Substitutions in an antibody Fv against a Streptomyces IPT/TIG domain-containing protein

Target, an IPT/TIG domain-containing protein from Streptomyces: MMTMSLQIDSIDPAQGKQGDQVTLTGTLLRAQALRWGEEEWEEGQWEGGGSKPGEAEIYFTVPEGEGTIQVVAVNGDEQSNAVEFTYV

Starting Fv, numbered sequentially along each chain: VH: QVQLVQSGAEVKKPGASVKVSCKGSGYTFTDSDIHWVRQAPGQRLEWIGEIFPLISYAKYNQKFKGRVTLTVDISASTAYMELSSLRSEDTAVYYCARTGYYDDGDALDIWGQGTLVTVSS VL: DVVMTQSPLSLPVTPGEPASISCRSSQSLLPNILAKYLNWYLQKPGQSPQLLIYGASNRASGVPDRFSGSGSGTDFTLKISRVEAEDVGVYYCMQMLRRPPTFGQGTKVEIK

This is the structural model for those sequences.
Amino acid sequence: MMTMSLQIDSIDPAQGKQGDQVTLTGTLLRAQALRWGEEEWEEGQWEGGGSKPGEAEIYFTVPEGEGTIQVVAVNGDEQSNAVEFTYV
Amino acid sequence: QVQLVQSGAEVKKPGASVKVSCKGSGYTFTDSDIHWVRQAPGQRLEWIGEIFPLISYAKYNQKFKGRVTLTVDISASTAYMELSSLRSEDTAVYYCARTGYYDDGDALDIWGQGTLVTVSS
Amino acid sequence: DVVMTQSPLSLPVTPGEPASISCRSSQSLLPNILAKYLNWYLQKPGQSPQLLIYGASNRASGVPDRFSGSGSGTDFTLKISRVEAEDVGVYYCMQMLRRPPTFGQGTKVEIK
């Protein structure tokens, strides 16, 4: 059995505006929350499909905001690396 | 050929536990997650949870929180569902199913034959 | 939870005639994402469910071309162009994009 650390491999697109659709890809199956800048969303506040072998995907709609923010996946005290999203 | 074969029917009293097995063959067991779904008589299909064998991690329908435990034995290519504190409304056919991955989507493409669990006093 | 609502719940059909089953989700899921996780199953009498359609519109292996799926947004449709006796059973739509995955109530198709 392998326990894999939370990791975000990509955010696509990495820039956009409110209402755009974004996909996070990575080792994300154990994510319990997403931190989007200063906000934190619980698992029920995003959509995730069944994972392809070797990847997990999280889908969501960009909320209102501005500037460049950090995105981090969280499970209790465990955090992924951060990736950036830029509002345009 | 890819198949999932489940353990046989069970009769239990209220308050007991049941453990259903689901053995996969014809594919690499860690390539797909295993879902558990039940169907009470005359009712729609109801999702219980899923387990990702590669990382031994399970997610559960909140309805069953605290009563269901999903496990795997990778060396035996077998998934298990244990449901505790059984009630009469838990009488149902319990299915395991695996996820098939496609470029155009994911689906439960292979199902076990089902295991009838009857809970009666 | 996302509620999947099928219509009709009972569908008696004359052999050789078309059948159409609708499935609607209670939430507006991302339109181009939900289709990838919207599936149709047939449960023939006494059998486990079998996959018919994946990704809203793709036939599973071995499924006859008289079955077709379509839809987007919250509204999806399964069509059988000419119903045959072997098509009797209960048809379910299922979404597996948002947890918990949920099934429709089922549509019982039978020969009248």
């Amino acid at each position: 059995m392998m326990t894999m650390s939370l990791q975000i491999d990509s955010i696509d697109p990495a820039q956009g505006k409110q209402g755009d659709q974004v996909t996070l890809t990575g080792t994300l199956l154990r994510a319990q929350a997403l931190r989007w800048g200063e906000e934190e969303w619980e698992e029920g506040q995003w959509e995730g499909g069944g994972s392809k072998p070797g990847e997990a995907e999280i889908y969501f709609t960009v909320p209102e905001g501005e500037g460049t923010i950090q995105v981090v996946a969280v499970n209790g005290d465990e955090q992924s690396n951060a990736v950036e999203f830029t509002y345009v | 050929q890819v198949q999932l074969v489940q353990s046989g029917a069970e009769v239990k009293k209220p308050g007991a536990s049941v453990k259903v097995s689901c053995k996969g063959s014809g594919y690499t067991f860690t390539d797909s997650d295993i879902h558990w779904v039940r169907q009470a008589p005359g009712q729609r299909l109801e999702w219980i949870g899923e387990i990702f064998p590669l990382i031994s991690y399970a997610k559960y329908n909140q309805k069953f929180k605290g009563r269901v435990t999903l496990t795997v034995d990778i060396s035996a290519s077998t998934a298990y569902m244990e449901l505790s504190s059984l009630r009469s409304e838990d009488t149902a056919v319990y299915y395991c199913a695996r996820t098939g991955y496609y470029d155009d989507g994911d689906a439960l493409d292979i199902w076990g034959q089902g295991t009838l669990v009857t809970v009666s006093s | 939870d996302v509620v999947m609502t099928q219509s009709p719940l009972s569908l008696p059909v004359t052999p050789g005639e078309p059948a159409s089953i609708s499935c609607r989700s209670s939430q507006s899921l991302l339109p181009n994402i939900l289709a990838k996780y919207l599936n149709w199953y047939l449960q023939k009498p006494g059998q486990s469910p079998q996959l018919l359609i994946y990704g809203a519109s793709n036939r599973a292996s071995g499924v006859p071309d008289r079955f077709s799926g379509s839809g987007s947004g919250t509204d999806f449709t399964l069509k059988i162009s000419r119903v045959e006796a072997e098509d009797v059973g209960v048809y379910y739509c299922m979404q597996m994009l948002r947890r918990p995955p949920t099934f429709g109530q089922g549509t019982k198709v039978e020969i009248k």

Nothing here was measured in an experiment: the structures and the effects on binding are all computational predictions.

1. Light P31A+R98Y was superior to the starting design by the score and became the reference. Light position 31, in CDR-L1, had no steady target contact as either residue. In CDR-L3, Tyr98 gave up the arginine's salt bridge to target Glu47 but still lay against that residue. Nearby, light Asn32 gained a hydrogen bond to target Gln21, and the light Arg99 backbone gained one to target Glu47. These may have outweighed the losses, but neither substitution could be credited alone.

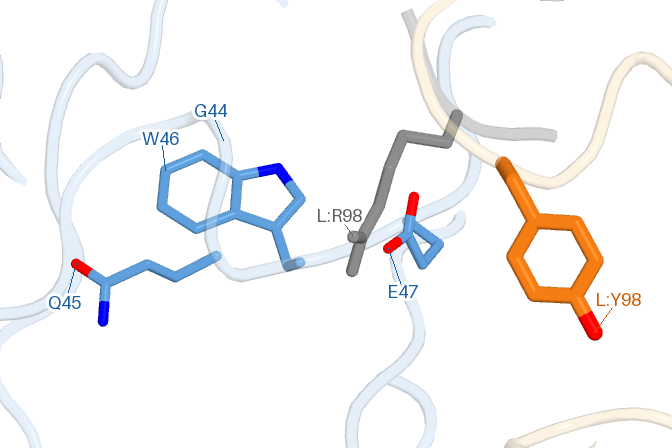
Light R98Y beside target Trp46 and Glu47, with the old side chain gray, the new one orange and the target's residues blue. Dashes in these pictures mark polar contacts in a single prediction; the text goes by what most predictions agree on, which may be fewer bonds.

2. Heavy Y57D was far inferior by the score and was dropped. This CDR-H2 tyrosine had rested against target Leu29 and Arg30, and the variant could not be placed on the target reliably. Aspartate might seem a natural partner for arginine, but it is short and costly to bury, so the broad ring probably mattered more than a complementary charge.

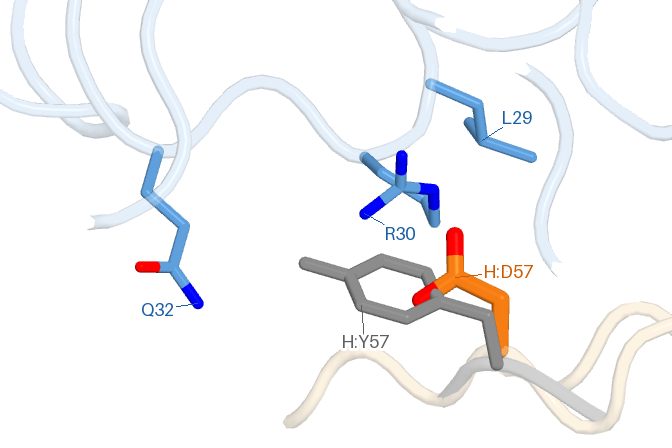
Heavy Y57D, overlaid on the earlier design's pose, with target Leu29, Arg30 and Gln32.

3. Light L29R proved superior by the score and was carried forward. The CDR-L1 leucine had touched target Thr61, whereas the arginine lay along target Glu47 and formed a salt bridge with it. A long, positive side chain apparently suited this acidic spot well enough to offset losses elsewhere, including the salt bridge from heavy Lys59 to target Glu43 and the backbone hydrogen bond from light Leu97 to target Gly48.

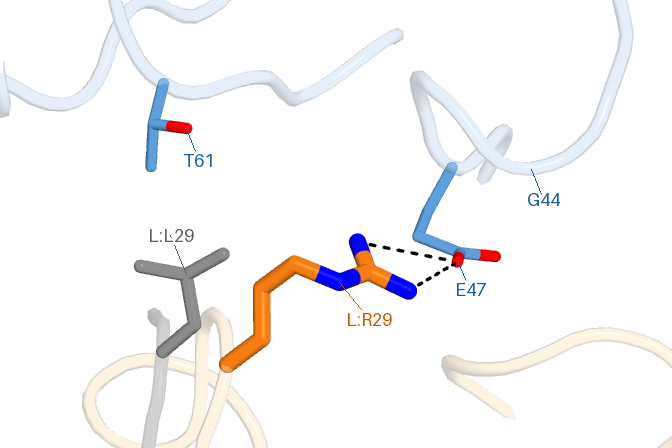
Light L29R near target Gly44, Glu47 and Thr61.

4. Heavy L54A + light R99N scored about level with the reference, which stayed in place. Heavy position 54, in CDR-H2, went from no steady contact to grazing target Met1 and Met2. Light Arg99 in CDR-L3 had formed salt bridges with target Glu43 and Glu47 and contacted Trp46, while asparagine offered only a backbone hydrogen bond to Glu47. The contacts did not explain why so much could be lost so cheaply.

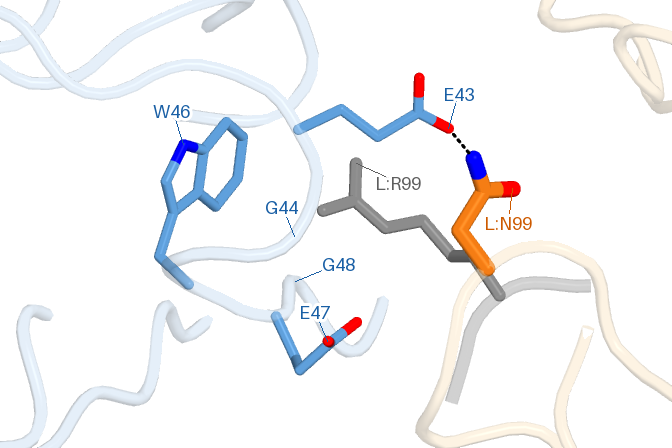
Light R99N with target Glu43, Trp46 and Glu47.

5. Heavy Y101E left the score essentially unchanged and was not kept. The CDR-H3 tyrosine had covered the target loop at Ser51, Lys52 and Pro53. Glutamate found no lasting partner, even with that lysine nearby. New hydrogen bonds from heavy Leu54 to target Met2, through their backbones, and from heavy Tyr57 to target Gln32 may have compensated.

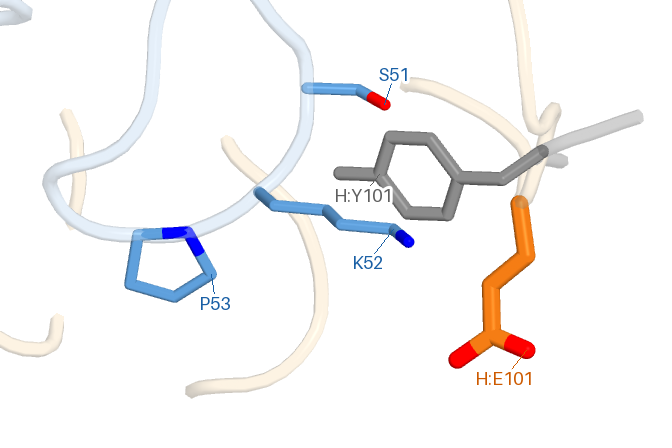
Heavy Y101E beside target Ser51, Lys52 and Pro53.

6. With heavy L54Y, the design was on a par with the reference and did not replace it. The larger ring reached target Met4, where leucine had made no steady contact. Chain ends are often mobile, which may be why extra packing near the target's N-terminus earned little.

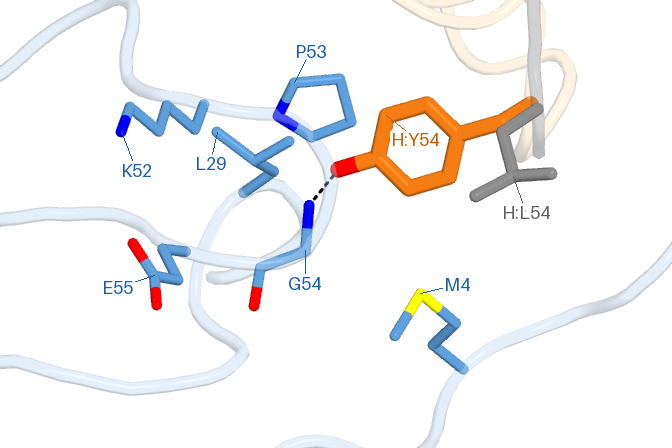
Heavy L54Y among target Met4, Leu29 and Pro53.

7. Heavy T99V+Y101A made no real difference to the score and was set aside. In CDR-H3, Val99 just brushed target Ser51, which threonine had not engaged, and Ala101 gave up the ring's contacts with target Ser51 through Pro53. Heavy Leu54 settled against target Pro53 instead. As in round 5, the tyrosine looked dispensable, perhaps because CDR-H2 could take up the slack.

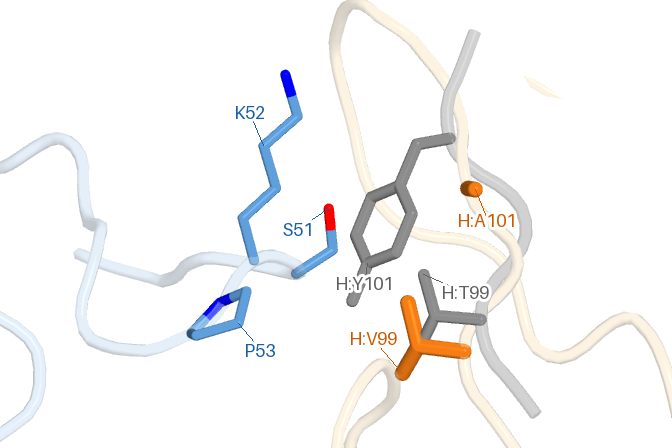
Heavy T99V+Y101A with target Ser51, Lys52 and Pro53.

8. Heavy I55R + light R99Y came out far inferior by the score and was discarded. No dependable binding arrangement emerged. Heavy Ile55 in CDR-H2 had nestled against target Met4 and Arg30, so arginine there would bring charge to a partly greasy patch beside another positive residue. Light Arg99 had paired with target Glu43 and Glu47, but its replacement was tolerated in round 4. That cast suspicion on heavy I55R, although a bulky light Tyr99 could also have interfered.

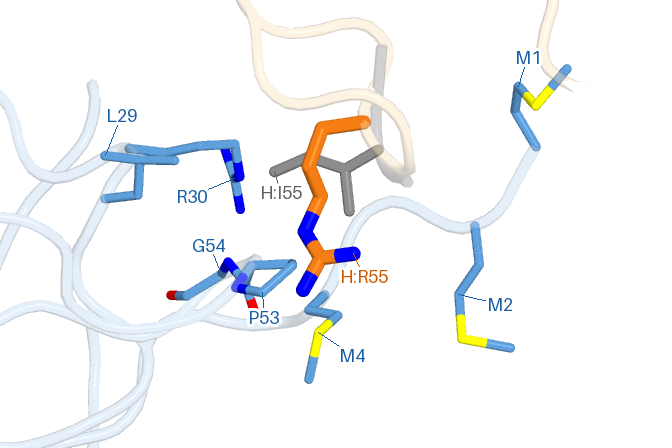
Heavy I55R near target Met2, Met4, Leu29 and Arg30.

9. Heavy L54I roughly tied with the reference, which was retained. Isoleucine made only glancing contact with target Met2 and Pro53, where leucine had held nothing steadily. Together with the alanine and tyrosine variants, this suggested a permissive position at the rim of the interface.

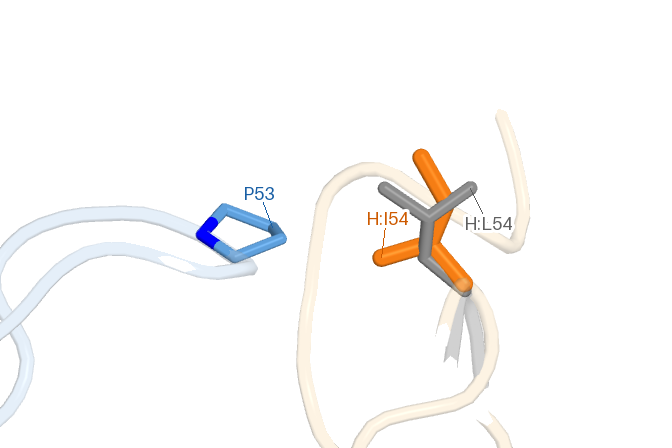
Heavy L54I beside target Pro53.

10. Heavy D31F+F52Q was inferior by the score and was rejected. Heavy position 31, in CDR-H1, only skimmed target Pro53 before and after. In CDR-H2, Gln52 still met target Leu29, as phenylalanine had, and heavy Lys59 joined it there. A polar amide is plausibly a poorer partner for leucine than an aromatic ring, though leaving heavy Phe31 with so little to touch may also have cost something.

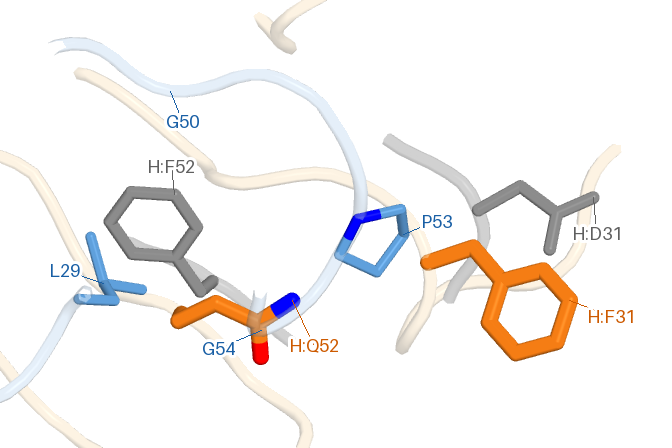
Heavy D31F+F52Q with target Leu29 and Pro53.

11. By the score, light L30R+Y37V was far inferior, so the reference stood. Both positions belong to CDR-L1. Light Leu30 had sat among the target strand residues Gln21, Glu47, Tyr59 and Phe60, while light Tyr37 had leaned on target Tyr59 and hydrogen-bonded to it. The variant gave no trustworthy model of the complex. Adding charge and removing a ring probably disrupted the packing around target Tyr59, but the two effects could not be separated.

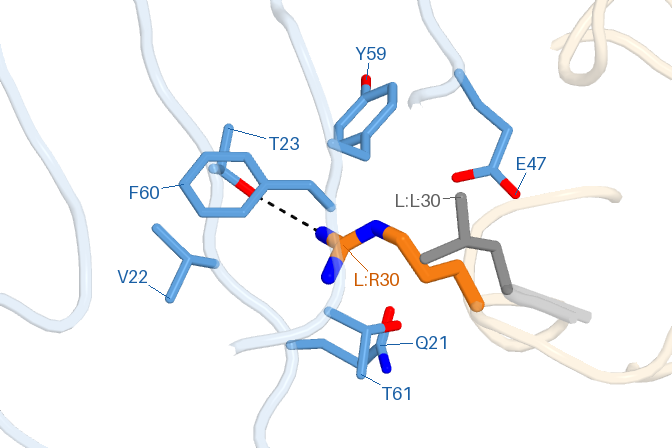
Light L30R among target Gln21, Glu47, Tyr59 and Phe60.

12. Light L97P gave a design inferior by the score, and leucine stayed. That CDR-L3 side chain had pressed against target Tyr59, whereas proline merely grazed target Glu47, Gly48 and Gly49. Light Arg29 also stopped packing against target Glu47, and light Arg99 lost its salt bridge to target Glu43. Proline likely removed useful hydrophobic contact, and its constrained backbone may have reshaped the loop.

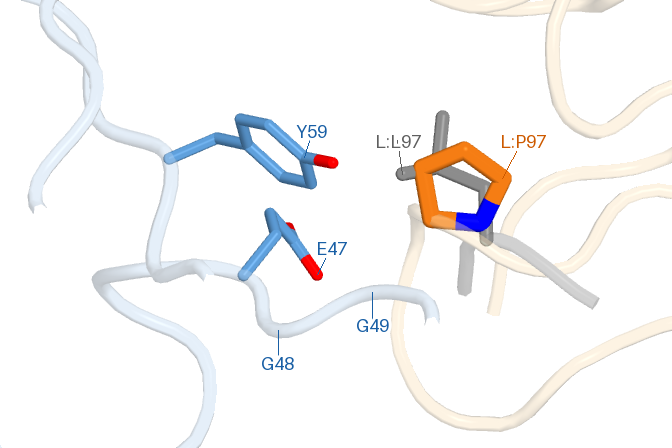
Light L97P near target Glu47, Gly48, Gly49 and Tyr59.

13. Heavy Y101Q + light N32H was inferior by the score and went no further. The glutamine kept only faint contact with target Ser51 through Pro53, although heavy Asp103 gained a salt bridge to target Lys52. In CDR-L1, histidine touched target Gln21 without the hydrogen bond that asparagine had made. Since heavy position 101 had tolerated other residues, that missing bond was the likelier cause, though it was not tested alone.

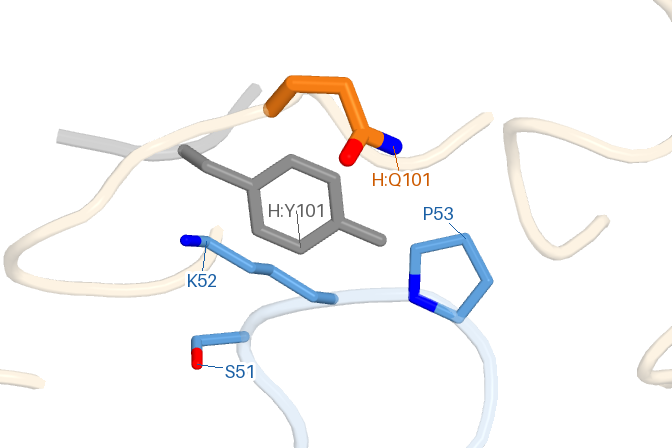
Heavy Y101Q alongside target Ser51, Lys52 and Pro53.

14. The score hardly moved with light L30F, which was not adopted. Phenylalanine contacted the same target residues as leucine (Gln21, Glu47, Tyr59 and Phe60), while light Arg99 lost its salt bridge to target Glu43. The site seemed to accept a larger hydrophobic side chain without rewarding the extra bulk.

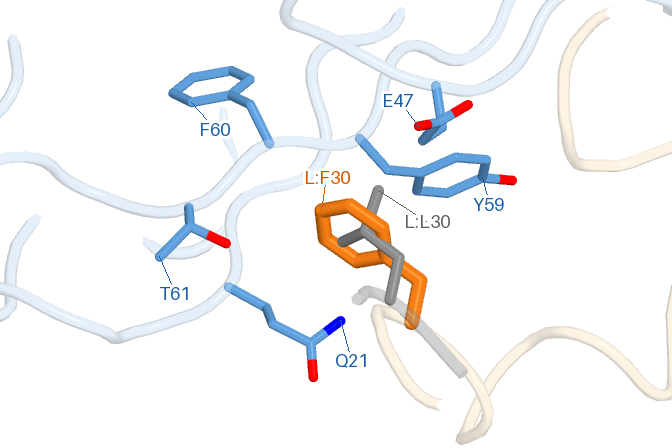
Light L30F with target Gln21, Glu47, Tyr59 and Phe60.

15. Light Y98N was inferior to the reference by the score, so tyrosine remained. Asparagine kept contact with target Glu47 and even added a hydrogen bond to it. However, light Arg29 no longer lay against that glutamate, and the salt bridge from light Arg99 to target Glu43 disappeared. The ring may have helped organize its neighbours, a service the new hydrogen bond apparently did not replace.

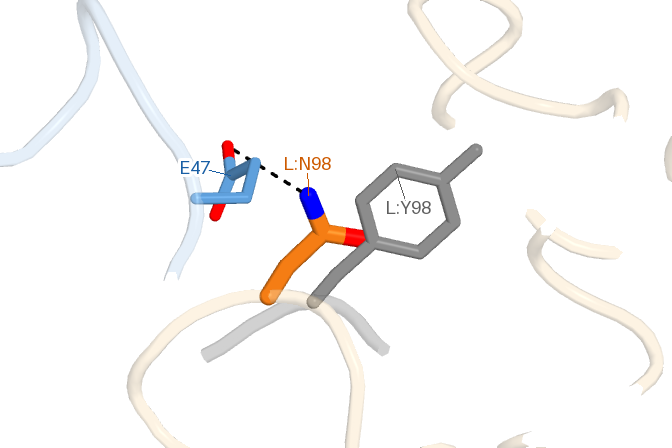
Light Y98N beside target Glu47.

16. Light L30P+R99S turned out far inferior by the score and was dropped. Light Pro30 still reached target Gln21 and Tyr59 but not Glu47 or Phe60, and light Ser99 only brushed target Glu47 in place of the arginine's salt bridges. Light Arg29 also let go of target Glu47, and light Asn32 lost its hydrogen bond to target Gln21. Losses on both sides of the proline suggested a distorted CDR-L1, though the serine may have contributed.

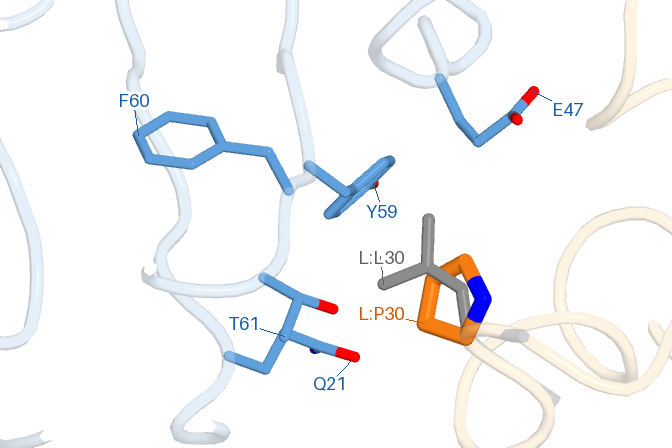
Light L30P near target Gln21, Glu47, Tyr59 and Phe60.

17. Heavy Y101N + light R29S ranked as inferior by the score and was not kept. The asparagine lost the tyrosine's hold on target Ser51 through Pro53. The serine gave up the salt bridge to target Glu47 and scarcely reached target Gln21. Salt bridges from light Lys36 to target Glu57 and from light Arg99 to target Glu43 went too. The result fitted the value of light Arg29 seen in round 3, without isolating it.

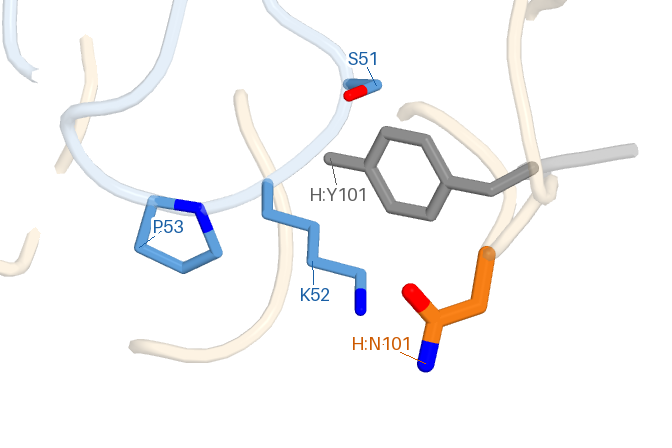
Heavy Y101N next to target Ser51, Lys52 and Pro53.

18. Light Y37F+M96I was superior by the score and became the reference. Without the hydroxyl, light Phe37 lost the hydrogen bond to target Tyr59, but it stayed against that ring and also met target Gly49. In CDR-L3, Ile96 lightly touched target Gly48 and Gly49, where methionine had made no steady contact. Target Gln21 exchanged its hydrogen bond with light Asn32 for packing with light Ile33. Glycines leave a strand's backbone open to close approach, so a snugger nonpolar fit was a plausible reason, with the credit belonging to the pair.

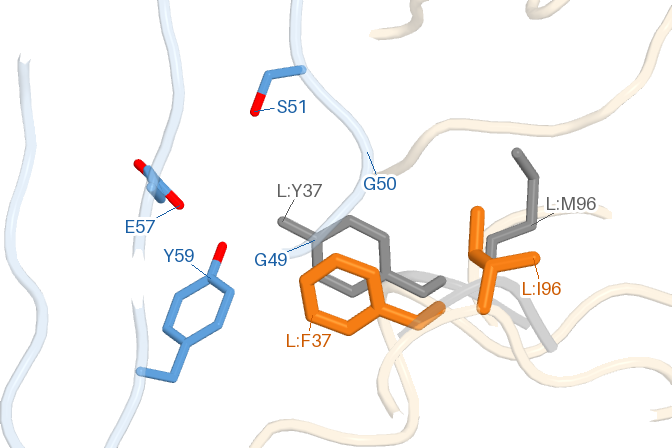
Light Y37F+M96I with target Gly49, Gly50 and Tyr59.

The design from round 18 was the best overall, far superior to the start by the score. It carried light L29R+P31A+Y37F+M96I+R98Y and an unchanged heavy chain.

Final Fv: VH: QVQLVQSGAEVKKPGASVKVSCKGSGYTFTDSDIHWVRQAPGQRLEWIGEIFPLISYAKYNQKFKGRVTLTVDISASTAYMELSSLRSEDTAVYYCARTGYYDDGDALDIWGQGTLVTVSS VL: DVVMTQSPLSLPVTPGEPASISCRSSQSRLANILAKFLNWYLQKPGQSPQLLIYGASNRASGVPDRFSGSGSGTDFTLKISRVEAEDVGVYYCMQILYRPPTFGQGTKVEIK

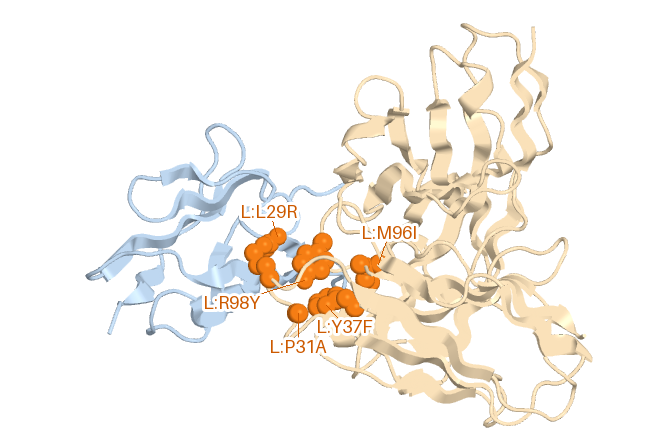
The whole final complex, with the target pale blue, the binder pale orange and the side chains that differ from the start as orange spheres.

The predictions favored a hydrophobic surround for target Tyr59, built from light Leu30, Ile33, Phe37 and Leu97, with phenylalanine about as good at light position 30. Beside it, target Glu47 was best served by a positive side chain at light 29 and an aromatic ring at light 98, while light Lys36 paired with target Glu57. On the heavy chain, they favored keeping aromatic Phe52 and Tyr57 and aliphatic Ile55 around target Leu29 and Arg30. Heavy positions 54 and 101 had room for variation, and light 99 tolerated asparagine in one paired substitution.

The predictions argued against proline at light 97, aspartate at heavy 57 and asparagine at light 98. Less certainly, because the substitutions came in pairs, they disfavored arginine or proline at light 30, valine at light 37, serine at light 29, histidine at light 32, arginine at heavy 55 and glutamine at heavy 52. Overall, predicted binding was best when the nonpolar contacts stayed nonpolar and positive charge sat next to them, within reach of the target's glutamates.